Scientist: How can a small protein grip a site that mixes greasy side chains, clustered arginines and a glycine-rich loop? The target is RimI, the ribosomal protein S18 acetylase from Micrococcales.

Its sequence is: MADTTVRTATVDDARAISIVQVETWRSAYADLMPEALLRRMDVDRNAERRAETWAERHRDPRVVDLVAERGGDVVGWACVGPTDQDDLPGHGQLFAIYALAATWSSGVGHALVQEAEQRLRDGGFDRACLYVLDGNDRAAGFYERHGWREDGHTWIDERFGYGGVLVPLLERRRIRDLGEAL

The starting minibinder is: GKRFRRDGEEFFAFTEEELEAFADFIEENGSALDYEFEDDDDFDEDNEDYIVLSLFQIQLIVLYLLNPYF

In silico complex, binder last:
């Protein structure tokens, strides 16, 4: 039985985080993506960008990247910090949570979300939000089981147009009361 | 790239080179807004030089390229 631990990441974890992000994304969506774009998912380039922006992203000490380890290997990643949502002053946000496909249903995601919530509480947040892409039922179910409830707010990404036609990318917001027991 | 319709749904066709150019466009401009498809409702889906994508797949591509947390 492998124990899972969650710790604060440093810039030295940039490559391991990039492996988790790219491999988890491939596991979730590779069947939907052409090979030419899959080849574009370059761990080394992703890690370089992550390392280059690390110091600026963490200038606010409430921005925390977390890694989950199992047997000394990084197998999961999460990121939290203050939200930039104008209608949620004083809220935190869970920006990302990823775990390698081999570890799904083994408690890694649970461990990450629990520590992410604690780090949000430590940052002084009473509530936090996240967004789930409409139609992503697996992620929605995971967050629902961990007490993150839709508040009815949706977001449409306006960068998503072509030929002068806006094509909505619809995300649904969920809220967690960080003082509430699951 | 080409846009065509089948049964009321939109599809998008790219050669491999066009798809790389689409990805570069998105990264360079920060959006898909000004990218132009050629409408071609007579497009031959069996043409092996083309990769055919649904609207959802285009959305995933743009989201992956622009959202560091996705």
């Amino acid at each position: 039985m492998a124990d899972t631990t969650v710790r604060t990441a440093t810039v030295d974890d940039a490559r391991a985080i990039s492996i988790v992000q790219v491999e988890t994304w491939r596991s979730a969506y590779a069947d939907l993506m052409p090979e030419a774009l899959l080849r574009r998912m370059d761990v080394d380039r992703n890690a370089e960008r992550r390392a280059e922006t690390w110091a600026e992203r963490h200038r606010d000490p409430r921005v925390v990247d977390l890694v989950a380890e199992r047997g000394g290997d990084v197998v999961g990643w999460a990121c939290v910090g203050p939200t930039d949502q104008d209608d949620l002053p004083g809220h935190g946000q869970l920006f990302a949570i990823y775990a390698l496909a081999a570890t799904w249903s083994s408690g890694v995601g649970h461990a990450l979300v629990q520590e992410a919530e604690q780090r949000l509480r430590d940052g002084g947040f009473d509530r936090a939000c996240l967004y789930v892409l409409d139609g992503n039922d697996r992620a929605a179910g995971f967050y629902e089981r961990h007490g993150w409830r839709e508040d009815g707010h949706t977001w449409i990404d306006e960068r998503f147009g072509y030929g002068g036609v806006l094509v909505p990318l619809l995300e649904r917001r969920r809220i967690r009361d960080l003082g509430e027991a699951l | 790239g080409k846009r065509f319709r089948r049964d009321g749904e939109e599809f998008f066709a790219f050669t491999e080179e066009e798809l790389e150019a689409f990805a570069d466009f998105i990264e360079e401009n920060g959006s898909a807004l000004d990218y132009e498809f050629e409408d071609d409702d007579d497009f031959d889906e069996d043409n092996e030089d083309y990769i055919v994508l649904s609207l959802f797949q285009i959305q995933l591509i743009v989201l992956y390229l622009l959202n560091p947390y996705f």

Colleague: Those surfaces offer nonpolar packing, charge pairing and backbone hydrogen bonds. All structures and binding effects here are computed predictions, not measurements. Substitutions are always in the binder, and the residues it contacts are the target's.

Scientist: Does E10W with L33Q hurt or help binding?

Colleague: Neither, by prediction, so the starting design remains the running best. Strand residue E10 hydrogen-bonds to the target's Y162, while tryptophan finds no lasting partner. In the binder's loop, Q33 still touches G161 but loses leucine's backbone bond to it. New contacts with the target's L166 and V167 may compensate.

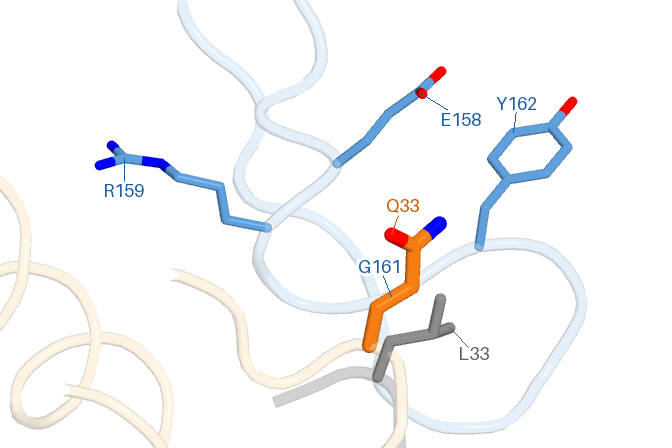
L33Q near target E158, R159, G161 and Y162, with the old side chain gray, the new one orange and target residues blue. Here and below, any dashes link polar atoms that lie close in one sampled model; some don't hold up in repeat predictions, and the text doesn't count them.

Scientist: Do E16Q and L33F leave binding better or worse?

Colleague: Neither; predicted binding looks about equal, and neither is kept. In the first helix, Q16 gives up glutamate's salt bridge to R39. F33 extends the backbone bonding from G161 to G163 and G164, and lies against G164, V165 and L166. The loss and gain may cancel.

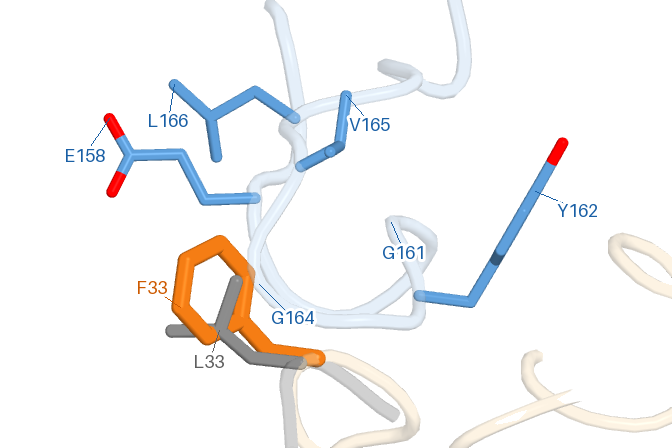
L33F with target G161, G164, V165 and L166.

Scientist: Does E20L retain, exceed or fall short of the running best's binding?

Colleague: It is predicted to exceed it, and is carried forward. This first-helix position trades a salt bridge with R40 for packing against A36. The binder's D24 and E27 also pair with R40 in the starting design, so nonpolar contact is probably worth more than another acid.

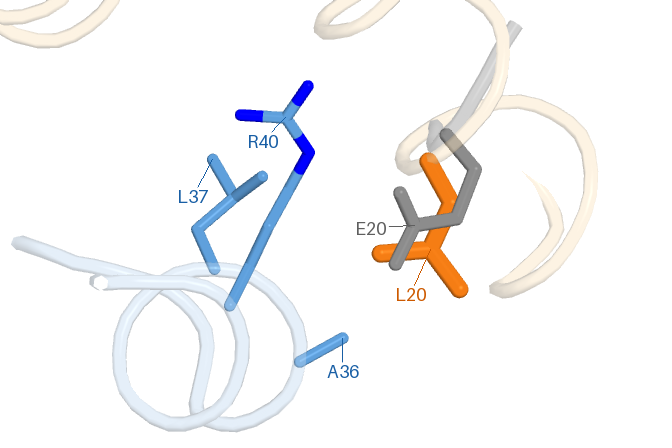
E20L beside target A36, L37 and R40.

Scientist: Would F56N with F70S make binding worse or better?

Colleague: Worse, in the prediction, so both are dropped. F56, in the second helix, rests on L32 and L133, whereas asparagine holds no stable contact. At the binder's tip, S70 loses phenylalanine's packing on W25, and its backbone bonds to Y98 instead of Q21. Lost nonpolar contact is a plausible cause, though either change could be responsible.

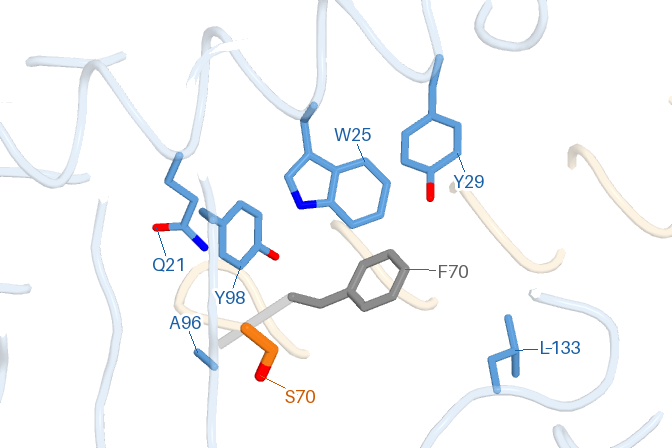
F70S among target Q21, W25 and Y98.

Scientist: Does L65W with F70A hurt or help?

Colleague: It helps greatly, by prediction, and both join the running best. L65 only grazes R40, but tryptophan spreads from the second helix across M33, L37, R40 and M41. A70 still touches W25 and bonds through its backbone to both Q21 and Y98, so the tip seems not to need a ring. Tryptophan's broad coverage is an attractive explanation, but neither substitution is isolated.

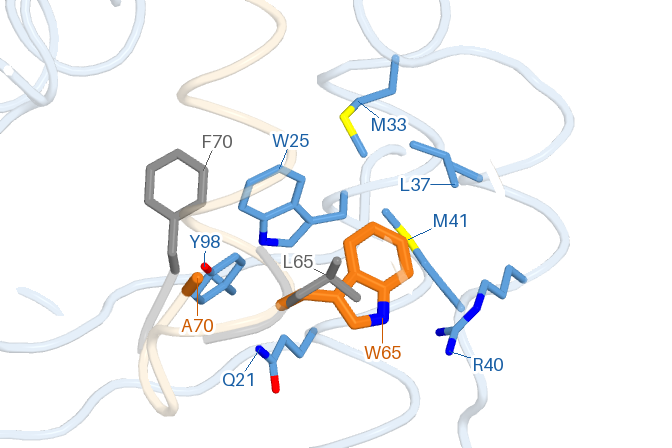
F70A and L65W with target Q21, W25, M33, L37, R40, M41 and Y98.

Scientist: Does L63V leave binding better or worse?

Colleague: Predicted binding is worse, so leucine stays. Both side chains reach W25 from the second helix, and valine adds L169, so the contacts don't explain the decline. Perhaps the shorter side chain fills the space less well.

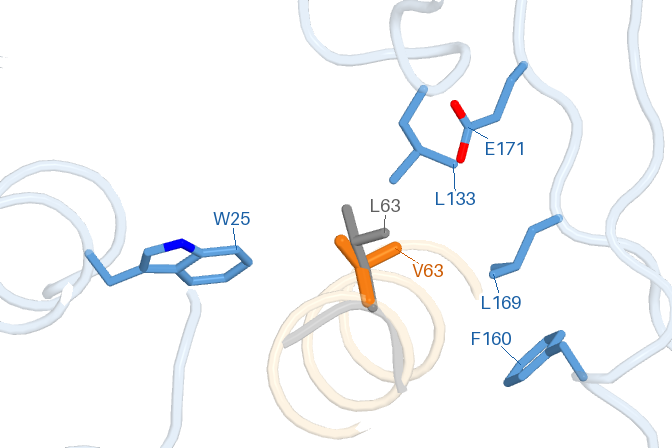
L63V near target W25 and L169.

Scientist: Does L55E with F56Y retain, exceed or fall short of the running best?

Colleague: It exceeds it in predicted binding, and both are kept. Position 55 stays marginal, brushing Y162 instead of V167. F56 lies along L133, D134, G135 and N136; tyrosine instead packs against L170 and hydrogen-bonds to the backbone of D134. A ring with a hydroxyl plausibly suits this partly polar edge, though E55 may contribute.

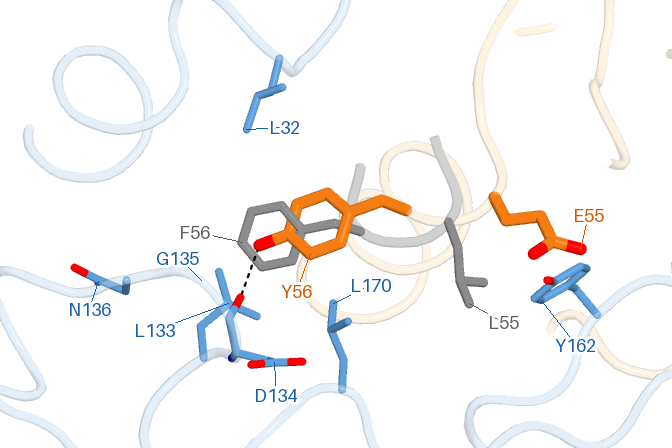
F56Y and L55E with target L133, D134, Y162 and L170.

Scientist: Would L19G with Y69R make binding worse or better?

Colleague: Far worse, by prediction, and both are discarded. L19 in the first helix covers P34 and L37, while Y69 near the tip lies against N46 and R49 and bonds through its backbone to R50. The variant has no reliably modelled placement, so its contacts are unknown. Glycine could loosen the helix, and arginine could be repelled by the target's arginines.

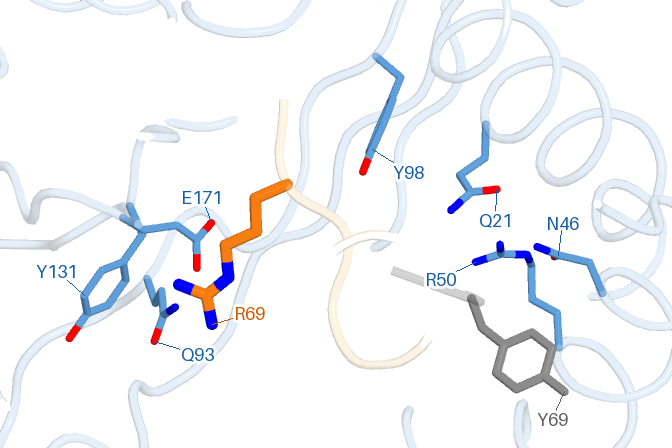
Y69R, laid onto the earlier design's pose, near target Q21, N46 and R50.

Scientist: Does L33E with Y64I hurt or help?

Colleague: It hurts predicted binding badly, so neither is kept. E33 loses leucine's packing on G161, G164 and L166, plus the backbone bond to G163. In the second helix, I64 keeps W25 but exchanges tyrosine's M41 contact for Y29 and M33. The binder's Y56 also loses its D134 and L170 contacts. A charge against the target's loop, or the missing ring, could be costly.

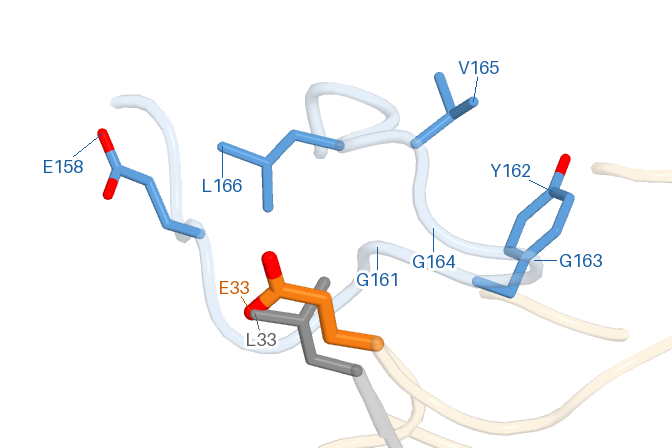
L33E beside target E158, G161, G163, G164 and L166.

Scientist: Do L20F and I58V leave binding better or worse?

Colleague: Worse, as modelled, and both are dropped. F20 adds L37 to leucine's contacts with A36 and R40, and V58 in the second helix touches Y162 just as isoleucine does. However, the binder's E27 loses its salt bridge to R40, and its Y56 lets go of D134 and L170. Added bulk at position 20 may disturb the fit, though the shorter V58 could too.

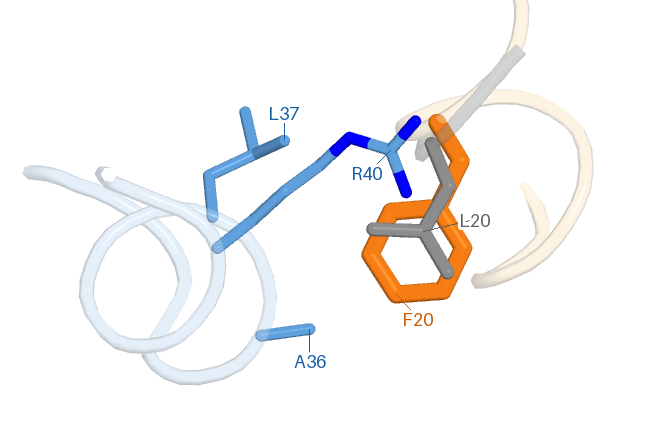
L20F against target A36, L37 and R40.

Scientist: Does L33A with Y64L retain, exceed or fall short of the running best?

Colleague: It is predicted to fall short and is set aside. A33 preserves the backbone bonds to G161, G163 and G164 but loses leucine's packing. L64, like isoleucine, touches W25, Y29 and M33 and misses M41. Backbone bonding alone may not suffice, although these positions again change together.

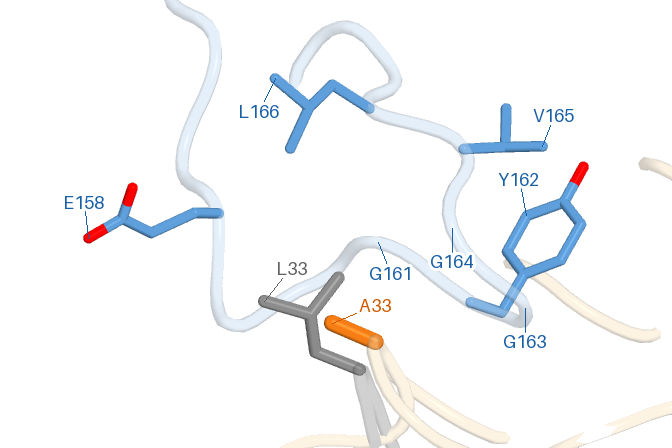
L33A along target G161, G163, G164 and L166.

Scientist: Would P68G make binding worse or better?

Colleague: Far worse, according to the prediction, so proline stays. Its backbone bonds to Q21 and N46, whereas glycine scarcely reaches N46. The binder's Y69 also loses N46 and R50, and its A70 loses Q21. Proline's rigidity probably holds the whole tail in a shape suited to these partners.

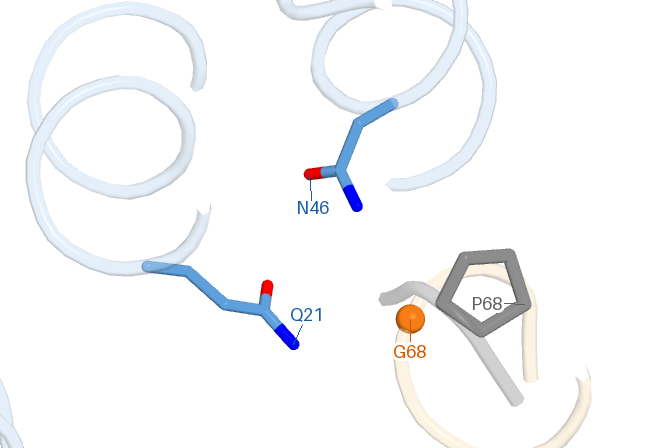
P68G near target Q21 and N46.

Scientist: Does E27R with L60I hurt or help?

Colleague: It is predicted to hurt, and neither is kept. E27 in the first helix forms salt bridges with R40 and R45; arginine puts a like charge beside them. L60 in the second helix nestles among W25, Y29, L32, M33 and L133, but isoleucine keeps only Y29 and L32. Repulsion and poorer filling are both plausible costs.

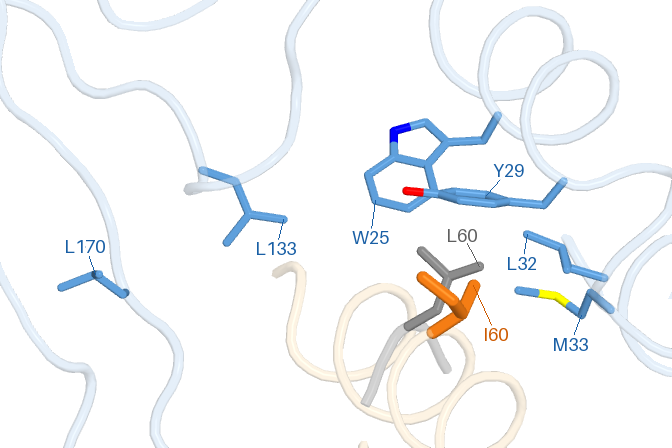
L60I among target W25, Y29, L32, M33 and L133.

Scientist: Do F37W and W65F leave binding better or worse?

Colleague: The prediction is worse, so both are dropped. In the binder's loop, W37 adds Y162 to phenylalanine's G163 contact, but the binder's R3 and A32 lose their bonds to G163. F65 keeps R40 and exchanges tryptophan's M41 contact for L37. The larger ring may displace the loop, or the smaller one may cover too little.

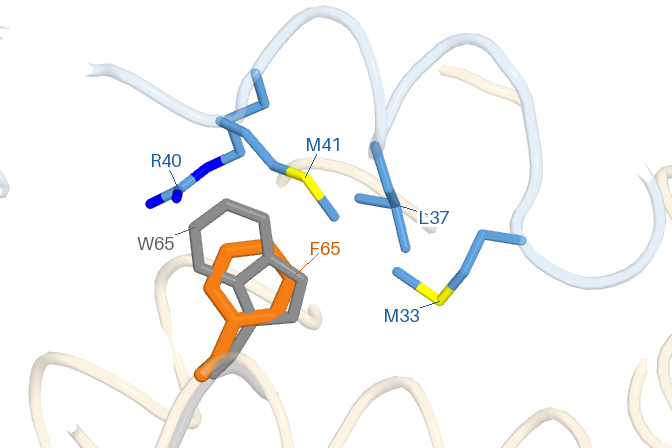
W65F with target M33, L37, R40 and M41.

Scientist: Does L63I retain, exceed or fall short of the running best?

Colleague: It roughly retains the predicted binding, so leucine stays. In the current complex L63 touches F160 and E171; isoleucine keeps F160 and reaches W25 and L170. Since valine fares worse, size seems to matter more here than branching.

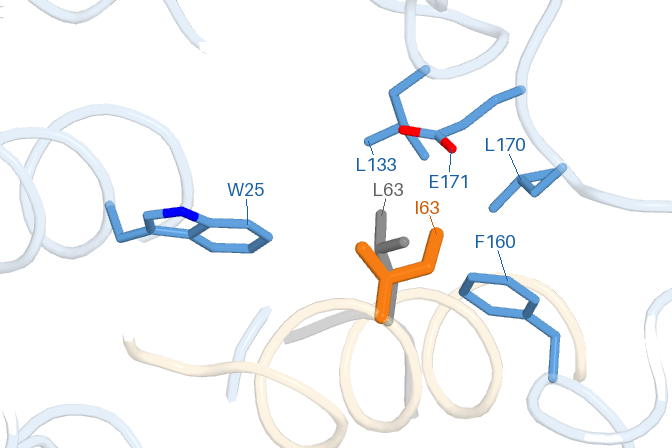
L63I among target W25, F160, L170 and E171.

Scientist: Would E16T make binding worse or better?

Colleague: Worse, by prediction, so glutamate stays. Threonine loses the R39 salt bridge and hardly meets A36, and the binder's Y56 loses D134 and L170. Glutamine is tolerated here alongside L33F, so charge may not be the whole reason; threonine also suits helices less well.

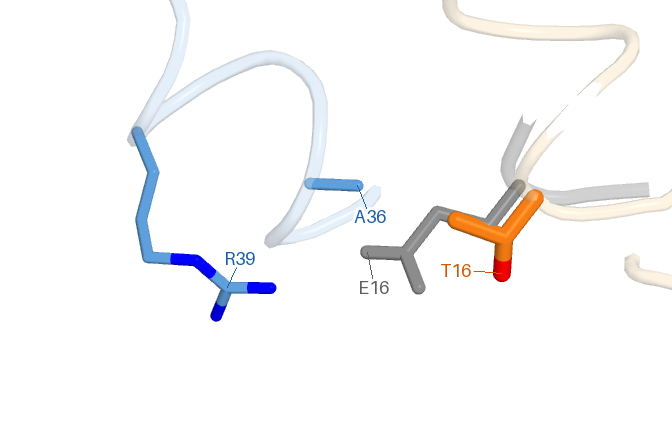
E16T beside target A36 and R39.

Scientist: Which design is best overall, and what does this target want?

Colleague: The one with E20L, L55E, F56Y, L65W and F70A, predicted to bind far better than the start.

Its sequence is: GKRFRRDGEEFFAFTEEELLAFADFIEENGSALDYEFEDDDDFDEDNEDYIVLSEYQIQLIVLYWLNPYA

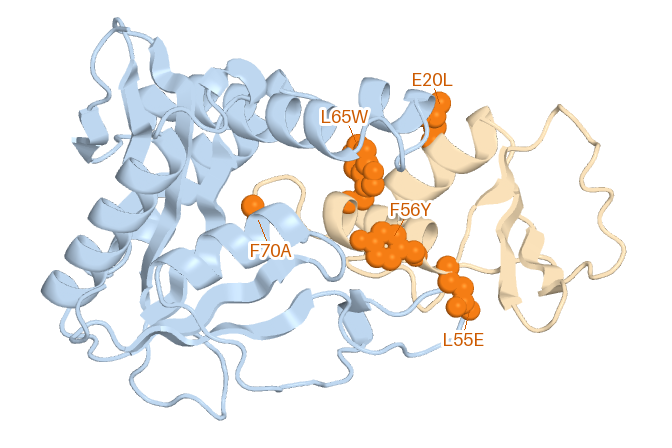
The final complex, with the target pale blue, the binder pale orange and side chains that differ from the start as orange spheres.

Colleague: The predictions favor a second helix that fills the target's nonpolar surface: L60 and Y64 against W25, W65 across R40 and M41, leucine or isoleucine at 63 against F160, and Y56 bonding to D134. On the first helix, they favor L19 and L20 against the target's P34 to R40 stretch, with acidic E16, D24 and E27 facing its arginines. Binder position 33 seems to suit a sizeable uncharged side chain along the glycine-rich loop, and the tail a rigid P68 followed by Y69 and a small A70.

They argue against glycine at 68, valine at 63 and threonine at 16, each tested alone. Paired substitutions suggest, less firmly, avoiding positive charge near the target's arginines, an acid at 33, and smaller side chains at 19, 56, 64 and 65.